Scientist: The target is a Rieske domain-containing protein from Actinoplanes.

Target sequence: MSGPDPVADAARAVRSQLDRLLPADQAAAAATELDAVLRRTDRGEATGPDLLAVLRRREPTRVAALSLLRGERAAAYRPLLGAALDVGGRYVCPRISCPETGDRLDDSEPVPRCPVHGVTMLRA

Starting minibinder: SFLERLLEYLEEKLGERRVEHYREARRAVMKEGPEAEKEYTIGLLRYLIPKFERAAEAIEALGDDSYKLYREIAERLKEMLKEVEAS

Modelled complex:
Amino acid sequence: MSGPDPVADAARAVRSQLDRLLPADQAAAAATELDAVLRRTDRGEATGPDLLAVLRRREPTRVAALSLLRGERAAAYRPLLGAALDVGGRYVCPRISCPETGDRLDDSEPVPRCPVHGVTMLRA
Amino acid sequence: SFLERLLEYLEEKLGERRVEHYREARRAVMKEGPEAEKEYTIGLLRYLIPKFERAAEAIEALGDDSYKLYREIAERLKEMLKEVEAS
């Protein structure tokens, strides 16, 4: 599981937006459910199905997760000022077996370049 | 070139916005010569294929028919990878 994990990435993005997606009581419940599974993800467990089950339980989080998985950043979300989650994030080197990564806060920062290969990194 | 064909295909299927970063990388890689371009294309294909496969599986599990598009893309990219590796 050292490569890209789009389900975990989607789950974390939805987790950060719950207050916009759900009423307060439902957002608190969804946060508790996602945090429990994401703690297992952070320990290296294979949690994809469990994350998807939580995301599917409520229509707004299911739709948001689908938009993220399809790469449709703005279509399912109401925009926030500095929607950094859609454009910022983890970047990886595209060269075979290269372990280099970079981070980008938002569009105000340049896309990282691999320090070993000099190529522009790809958003994970 | 293989890279141009890959980016044109992805733009056709996913739209211009989704491929913008790869087009910027293409310009830089092309200056390094055709061998660098080939290596970049292979790396990009190997990076993208599992991403589309895993996305298709997740989208299907969430109950959306668009998983079929992402599976189609993954299969097409596998064909392109075989072609570029054989060149």

Colleague: Everything said here about structures and binding comes from computation, not measurement.

Scientist: The first mutant is Ala58Val+Ile59Lys. Binder Ala58 rests on target Leu52 and Leu69, and Ile59 on Leu66, Leu69 and Arg70. What happens?

Colleague: The pair is predicted to diminish binding, and no reliable pose emerges. Valine may crowd the site, or lysine may put charge among the leucines.

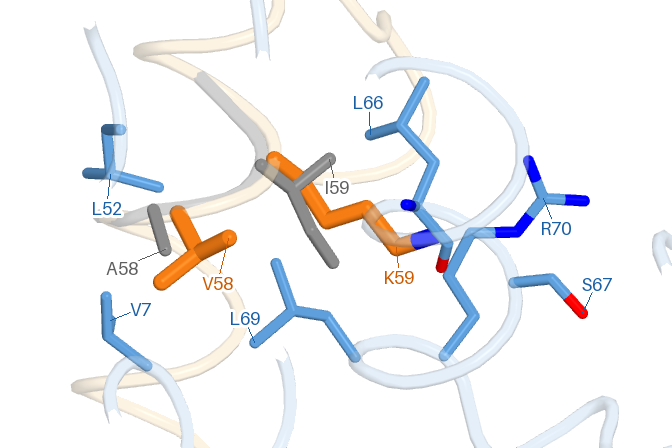
Ala58Val+Ile59Lys near target Leu52, Leu66 and Leu69, with old side chains gray, new ones orange and target residues blue. Throughout, dashed lines are the polar contacts of just the one model drawn; the text counts only contacts that most of the models share.

Scientist: And Gly63Gln+Asp64Ala? In this binder loop, Gly63 grazes target Arg56 and Arg62, while Asp64 touches Leu66 and forms a salt bridge with Arg70.

Colleague: That is expected to hurt, leaving the placement uncertain. Alanine cannot form the salt bridge, and the loop may also need glycine's flexibility.

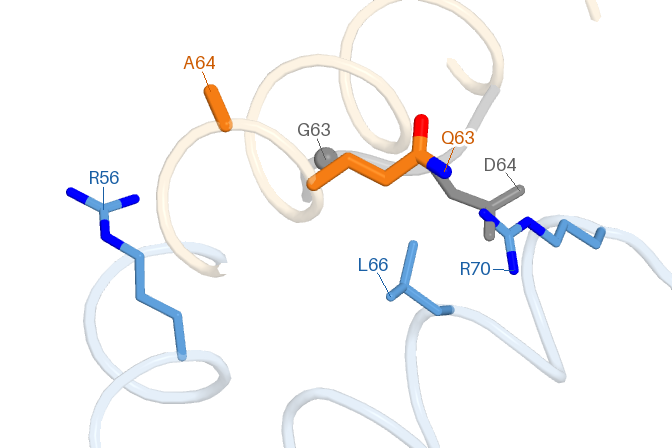
Gly63Gln+Asp64Ala beside target Arg56, Leu66 and Arg70.

Scientist: What about Lys51Arg+Ala61Glu? Lys51 hardly reaches target Pro6, and Ala61's backbone hydrogen-bonds to target Arg56.

Colleague: This mutant is predicted to boost binding and becomes the best design so far. In a different pose, Arg51 hydrogen-bonds to the target's Pro4 backbone, touches Pro6 and pairs with Asp9 and Glu72. Glu61 lies against target Leu52 and pairs with Arg56. Either new charge pairing could contribute.

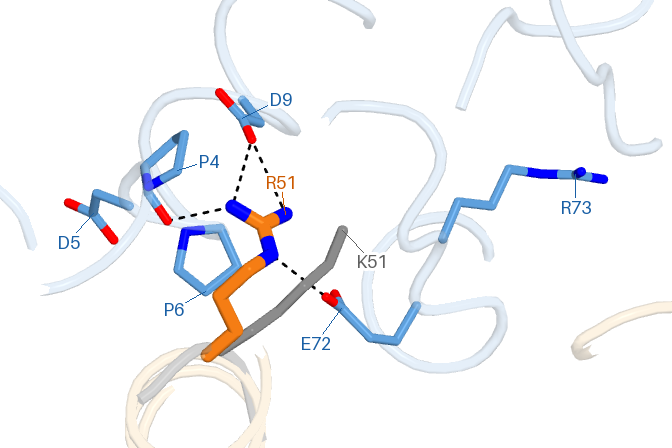
Lys51Arg with target Pro4, Pro6, Asp9 and Glu72.

Scientist: Ala58Gly trims the methyl group that meets target Leu52 and Leu69. Does that matter?

Colleague: Predicted binding holds steady, so alanine stays. Glycine only brushes those leucines and Val7, and the pose shifts. The methyl seems dispensable.

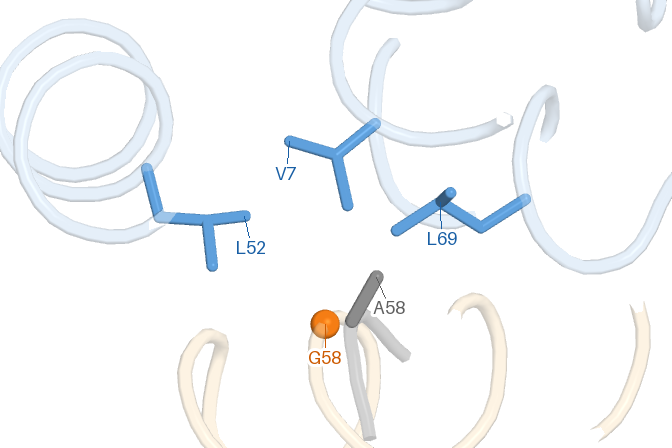
Ala58Gly near target Val7, Leu52 and Leu69.

Scientist: And Ala25Gly, in the binder's second helix, where alanine just grazes target Leu85?

Colleague: It is expected to make little difference and isn't kept. Gly25 skims target Val119 in a shifted pose, where contacts gained and lost elsewhere may cancel.

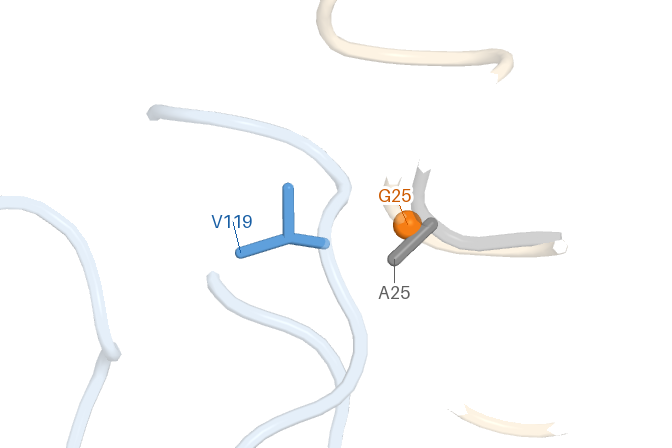
Ala25Gly beside target Val119.

Scientist: In the best design so far, Leu44 leans on target Tyr77 and hydrogen-bonds to it through its backbone. What does Leu44Tyr do?

Colleague: Binding is predicted to be about the same, so leucine remains. The binder docks differently, with Tyr44 scarcely touching target Leu122. The Tyr77 contact appears inessential.

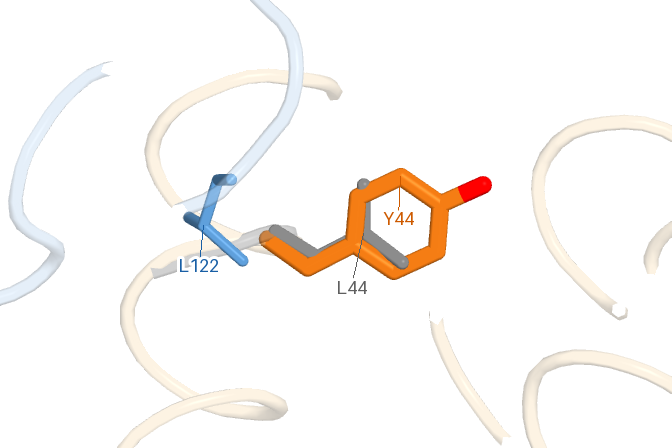
Leu44Tyr beside target Leu122.

Scientist: Arg54, on the third helix, lies against target Pro6. How does Arg54Asp fare?

Colleague: It is predicted to diminish binding sharply, with no dependable pose. Aspartate is probably too short to cover the proline, and brings negative charge near target Asp5.

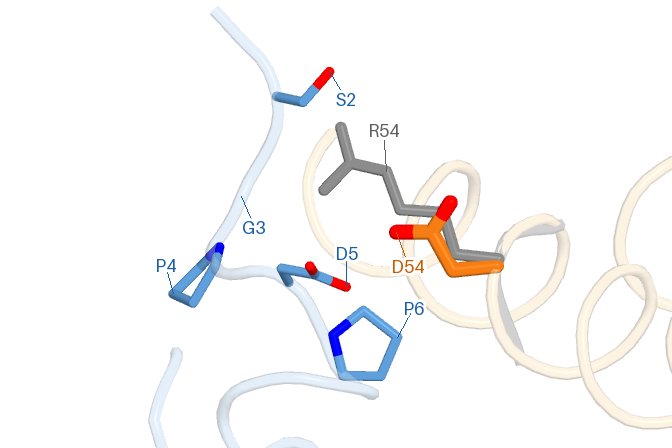
Arg54Asp overlaid on the earlier pose, near target Pro4, Asp5 and Pro6.

Scientist: Next is His21Asn+Leu62Phe. His21 touches target Leu85. Leu62 nestles among target Leu52, Arg56, Arg62 and Leu66, its backbone hydrogen-bonded to Arg62.

Colleague: Expect this to hurt badly. No convincing complex forms. The ring may not fit leucine's niche, though Asn21 could share the blame.

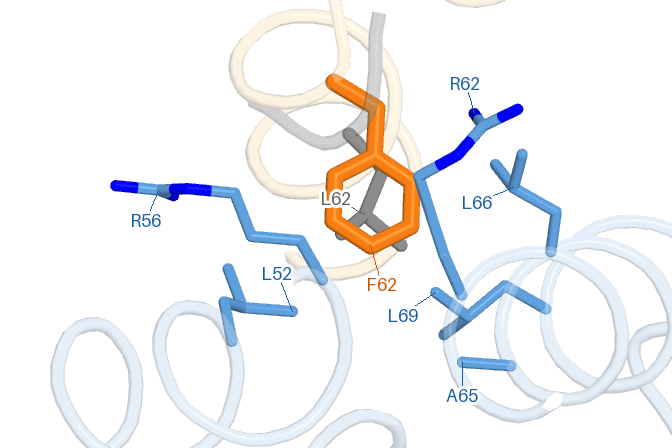
Leu62Phe overlaid on the earlier pose, among target Leu52, Arg56, Arg62 and Leu66.

Scientist: What of Glu20Val+Arg51Lys? Glu20 has no lasting target contact, while Arg51 engages Pro4, Pro6, Asp9 and Glu72.

Colleague: The pair is expected to help, and is now the best design so far. The pose shifts, bringing binder Lys51 and Pro50 against target Pro4, while Val20 still lacks a steady partner. The contacts don't readily explain the gain, but Arg51's salt bridges appear unnecessary.

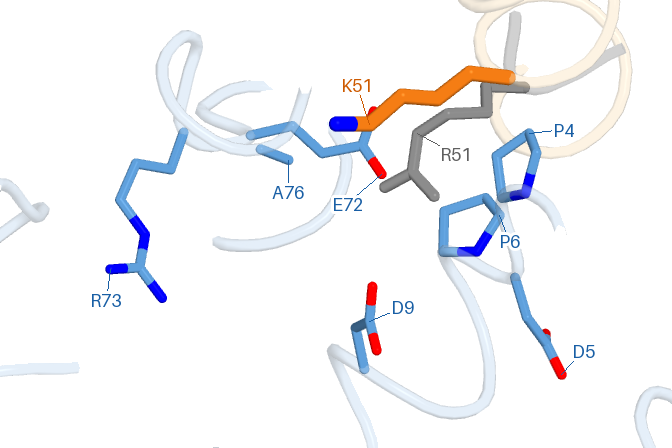
Arg51Lys with target Pro4, Pro6, Asp9 and Glu72.

Scientist: And Ala28Pro+Leu62Tyr? Ala28 makes no consistent contact, and Leu62 sits among target Leu52, Arg62, Ala65 and Leu66.

Colleague: Together they are predicted to diminish binding greatly, and the docking becomes uncertain. Tyrosine may be too bulky, and proline may disrupt the second helix.

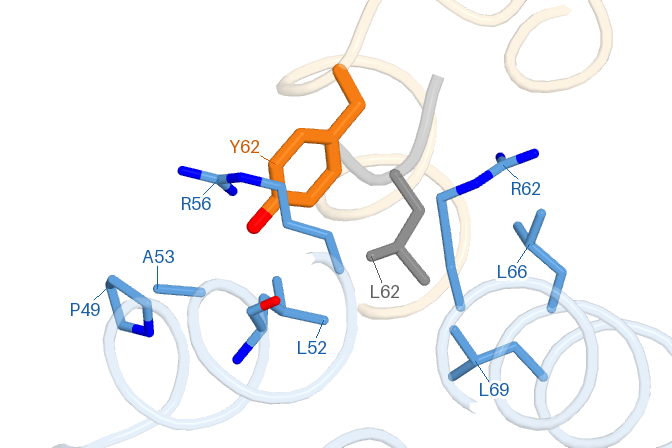
Leu62Tyr overlaid on the earlier pose, near target Leu52, Arg62 and Leu66.

Scientist: Ala55 only just reaches target Pro6 and Leu69. What about Ala55Ile?

Colleague: It is predicted to boost binding substantially, making a new best design so far. Isoleucine settles against both residues, probably filling a hydrophobic gap that alanine leaves open. The pose shifts too, and binder His21 and Tyr22 meet target Arg123.

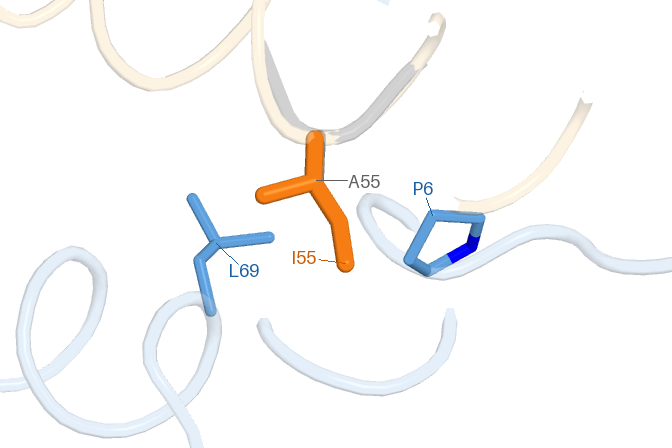
Ala55Ile with target Pro6 and Leu69.

Scientist: One helical turn along, Ala58 still faces target Leu52 and Leu69. How about Ala58Lys?

Colleague: That is expected to hurt severely, and no pose is trustworthy. A long, charged side chain likely fits poorly against the leucines. Since glycine is tolerated and the valine-containing mutant suffers, this position seems to favor small residues.

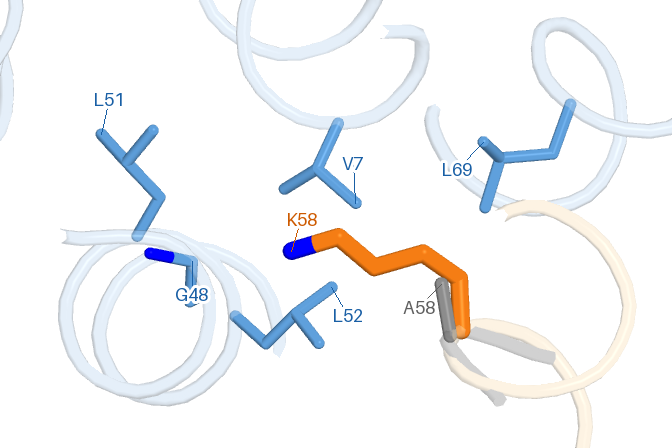
Ala58Lys overlaid on the earlier pose, near target Val7, Leu52 and Leu69.

Scientist: Consider Asp64Tyr+Tyr70Phe. Asp64 touches target Leu66 and pairs with Arg70. Binder Tyr70 lies along that same arginine and hydrogen-bonds to its backbone.

Colleague: This mutant is predicted to diminish binding steeply, with no clear placement. It removes both the negative charge and Tyr70's hydroxyl, so the arginine presumably loses its polar partners. Their separate shares are unknown.

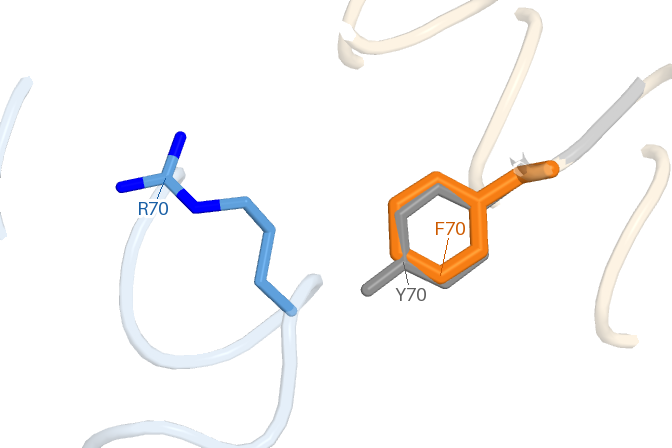
Tyr70Phe overlaid on the earlier pose, beside target Arg70.

Scientist: And Leu62Glu alone? The leucine contacts target Leu52 and Leu66, plus Arg56 and Arg62.

Colleague: It is expected to hurt a great deal, again without a reliable pose. Despite the arginines, the niche seems to need a nonpolar occupant. The aromatic mutants suggest shape matters too, though each carries a second mutation.

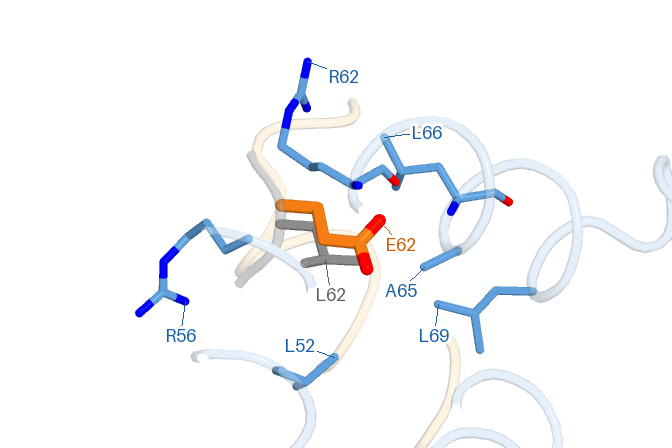
Leu62Glu overlaid on the earlier pose, among target Leu52, Arg56, Arg62 and Leu66.

Scientist: What about Glu24Tyr+Lys51Gln? Glu24 pairs with target Arg104 and touches Val111, with like-charged Asp107 close by. Lys51 rests on target Pro4.

Colleague: The combination is predicted to diminish binding. Gln51 keeps Pro4 and hydrogen-bonds to its backbone, but Tyr24 merely brushes target Arg123. As the pose shifts, binder His21 and Tyr22 lose that arginine. Those losses and the missing salt bridge may explain the decline.

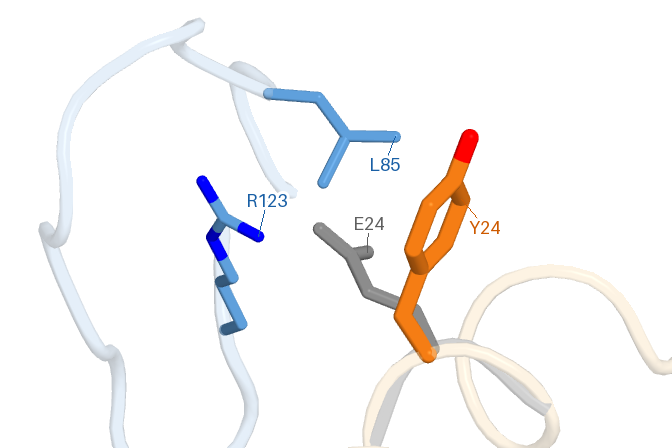
Glu24Tyr near target Leu85 and Arg123.

Scientist: Now Tyr22Trp+Lys51Phe. Tyr22 lies on target Arg123 and hydrogen-bonds to its backbone, and Lys51 meets target Pro4.

Colleague: Those are expected to hurt considerably. Trp22 keeps the hydrogen bond but not the packing, Phe51 touches both Pro4 and Pro6, and binder Glu24 leaves target Val111. These modest changes don't account well for so large a drop.

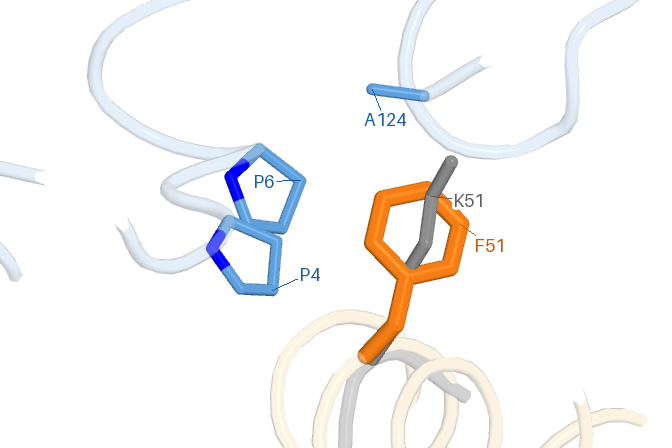
Lys51Phe with target Pro4, Pro6 and Ala124.

Scientist: What does Tyr70Ile do, given the tyrosine's packing and hydrogen bond with target Arg70?

Colleague: It is predicted to diminish binding. Ile70 holds no steady target contact, probably because it lacks both tyrosine's reach and its hydroxyl.

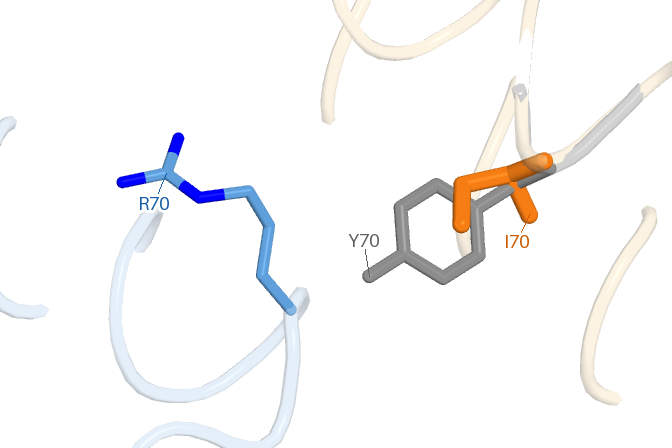
Tyr70Ile beside target Arg70.

Scientist: And Leu44Trp+Tyr47Ile? Both binder residues touch target Leu122, and Tyr47 also spans Pro4, Val92 and Ala124.

Colleague: That pair is expected to hurt. Each new residue touches only Leu122, and elsewhere binder Pro50 loses target Pro4. Giving up tyrosine's broad coverage is a plausible cause, though tryptophan may contribute.

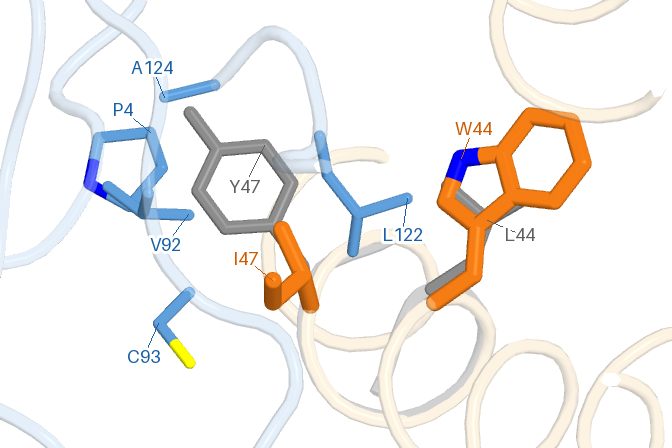
Leu44Trp+Tyr47Ile near target Pro4, Val92, Leu122 and Ala124.

Scientist: Which design comes out best overall?

Colleague: The one carrying Glu20Val+Ala55Ile+Ala61Glu, with position 51 back at lysine. It is predicted to bind far better than the start, with a confidently modelled interface.

Final sequence: SFLERLLEYLEEKLGERRVVHYREARRAVMKEGPEAEKEYTIGLLRYLIPKFERIAEAIEELGDDSYKLYREIAERLKEMLKEVEAS

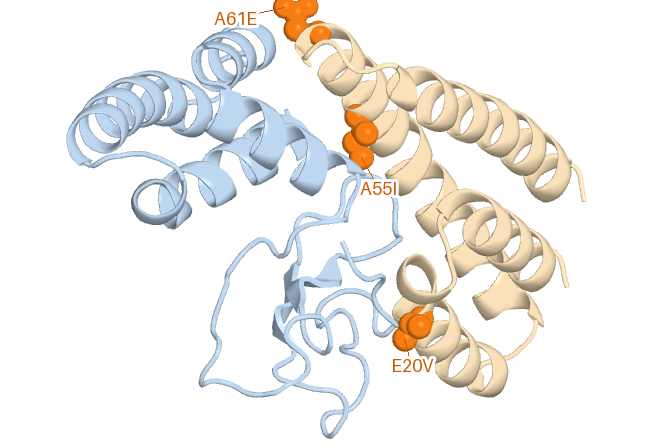
The final complex, with the target pale blue, the binder pale orange and side chains that differ from the start as orange spheres.

Scientist: So what does this target want from a binder?

Colleague: The predictions favor a third helix that fits snugly against target Pro6, Leu52, Leu66 and Leu69. That means a branched hydrophobic residue like isoleucine at binder position 55, a small one at 58, leucine at 62 and probably isoleucine at 59. Arg54 covers target Pro6, and Tyr47 offers a broad ring to Pro4, Val92 and Leu122.

Around that patch, they favor polar partners for the target's arginines: Tyr70 and Asp64 for Arg70, Glu61 for Arg56, Glu24 for Arg104 and Tyr22 for Arg123. Of these, only Tyr70 is changed on its own, so the rest are less certain.

They disfavor aspartate at 54, lysine at 58, glutamate and possibly aromatics at 62, and isoleucine at 70. Charge seems welcome at the rim, but costly against the target's leucines.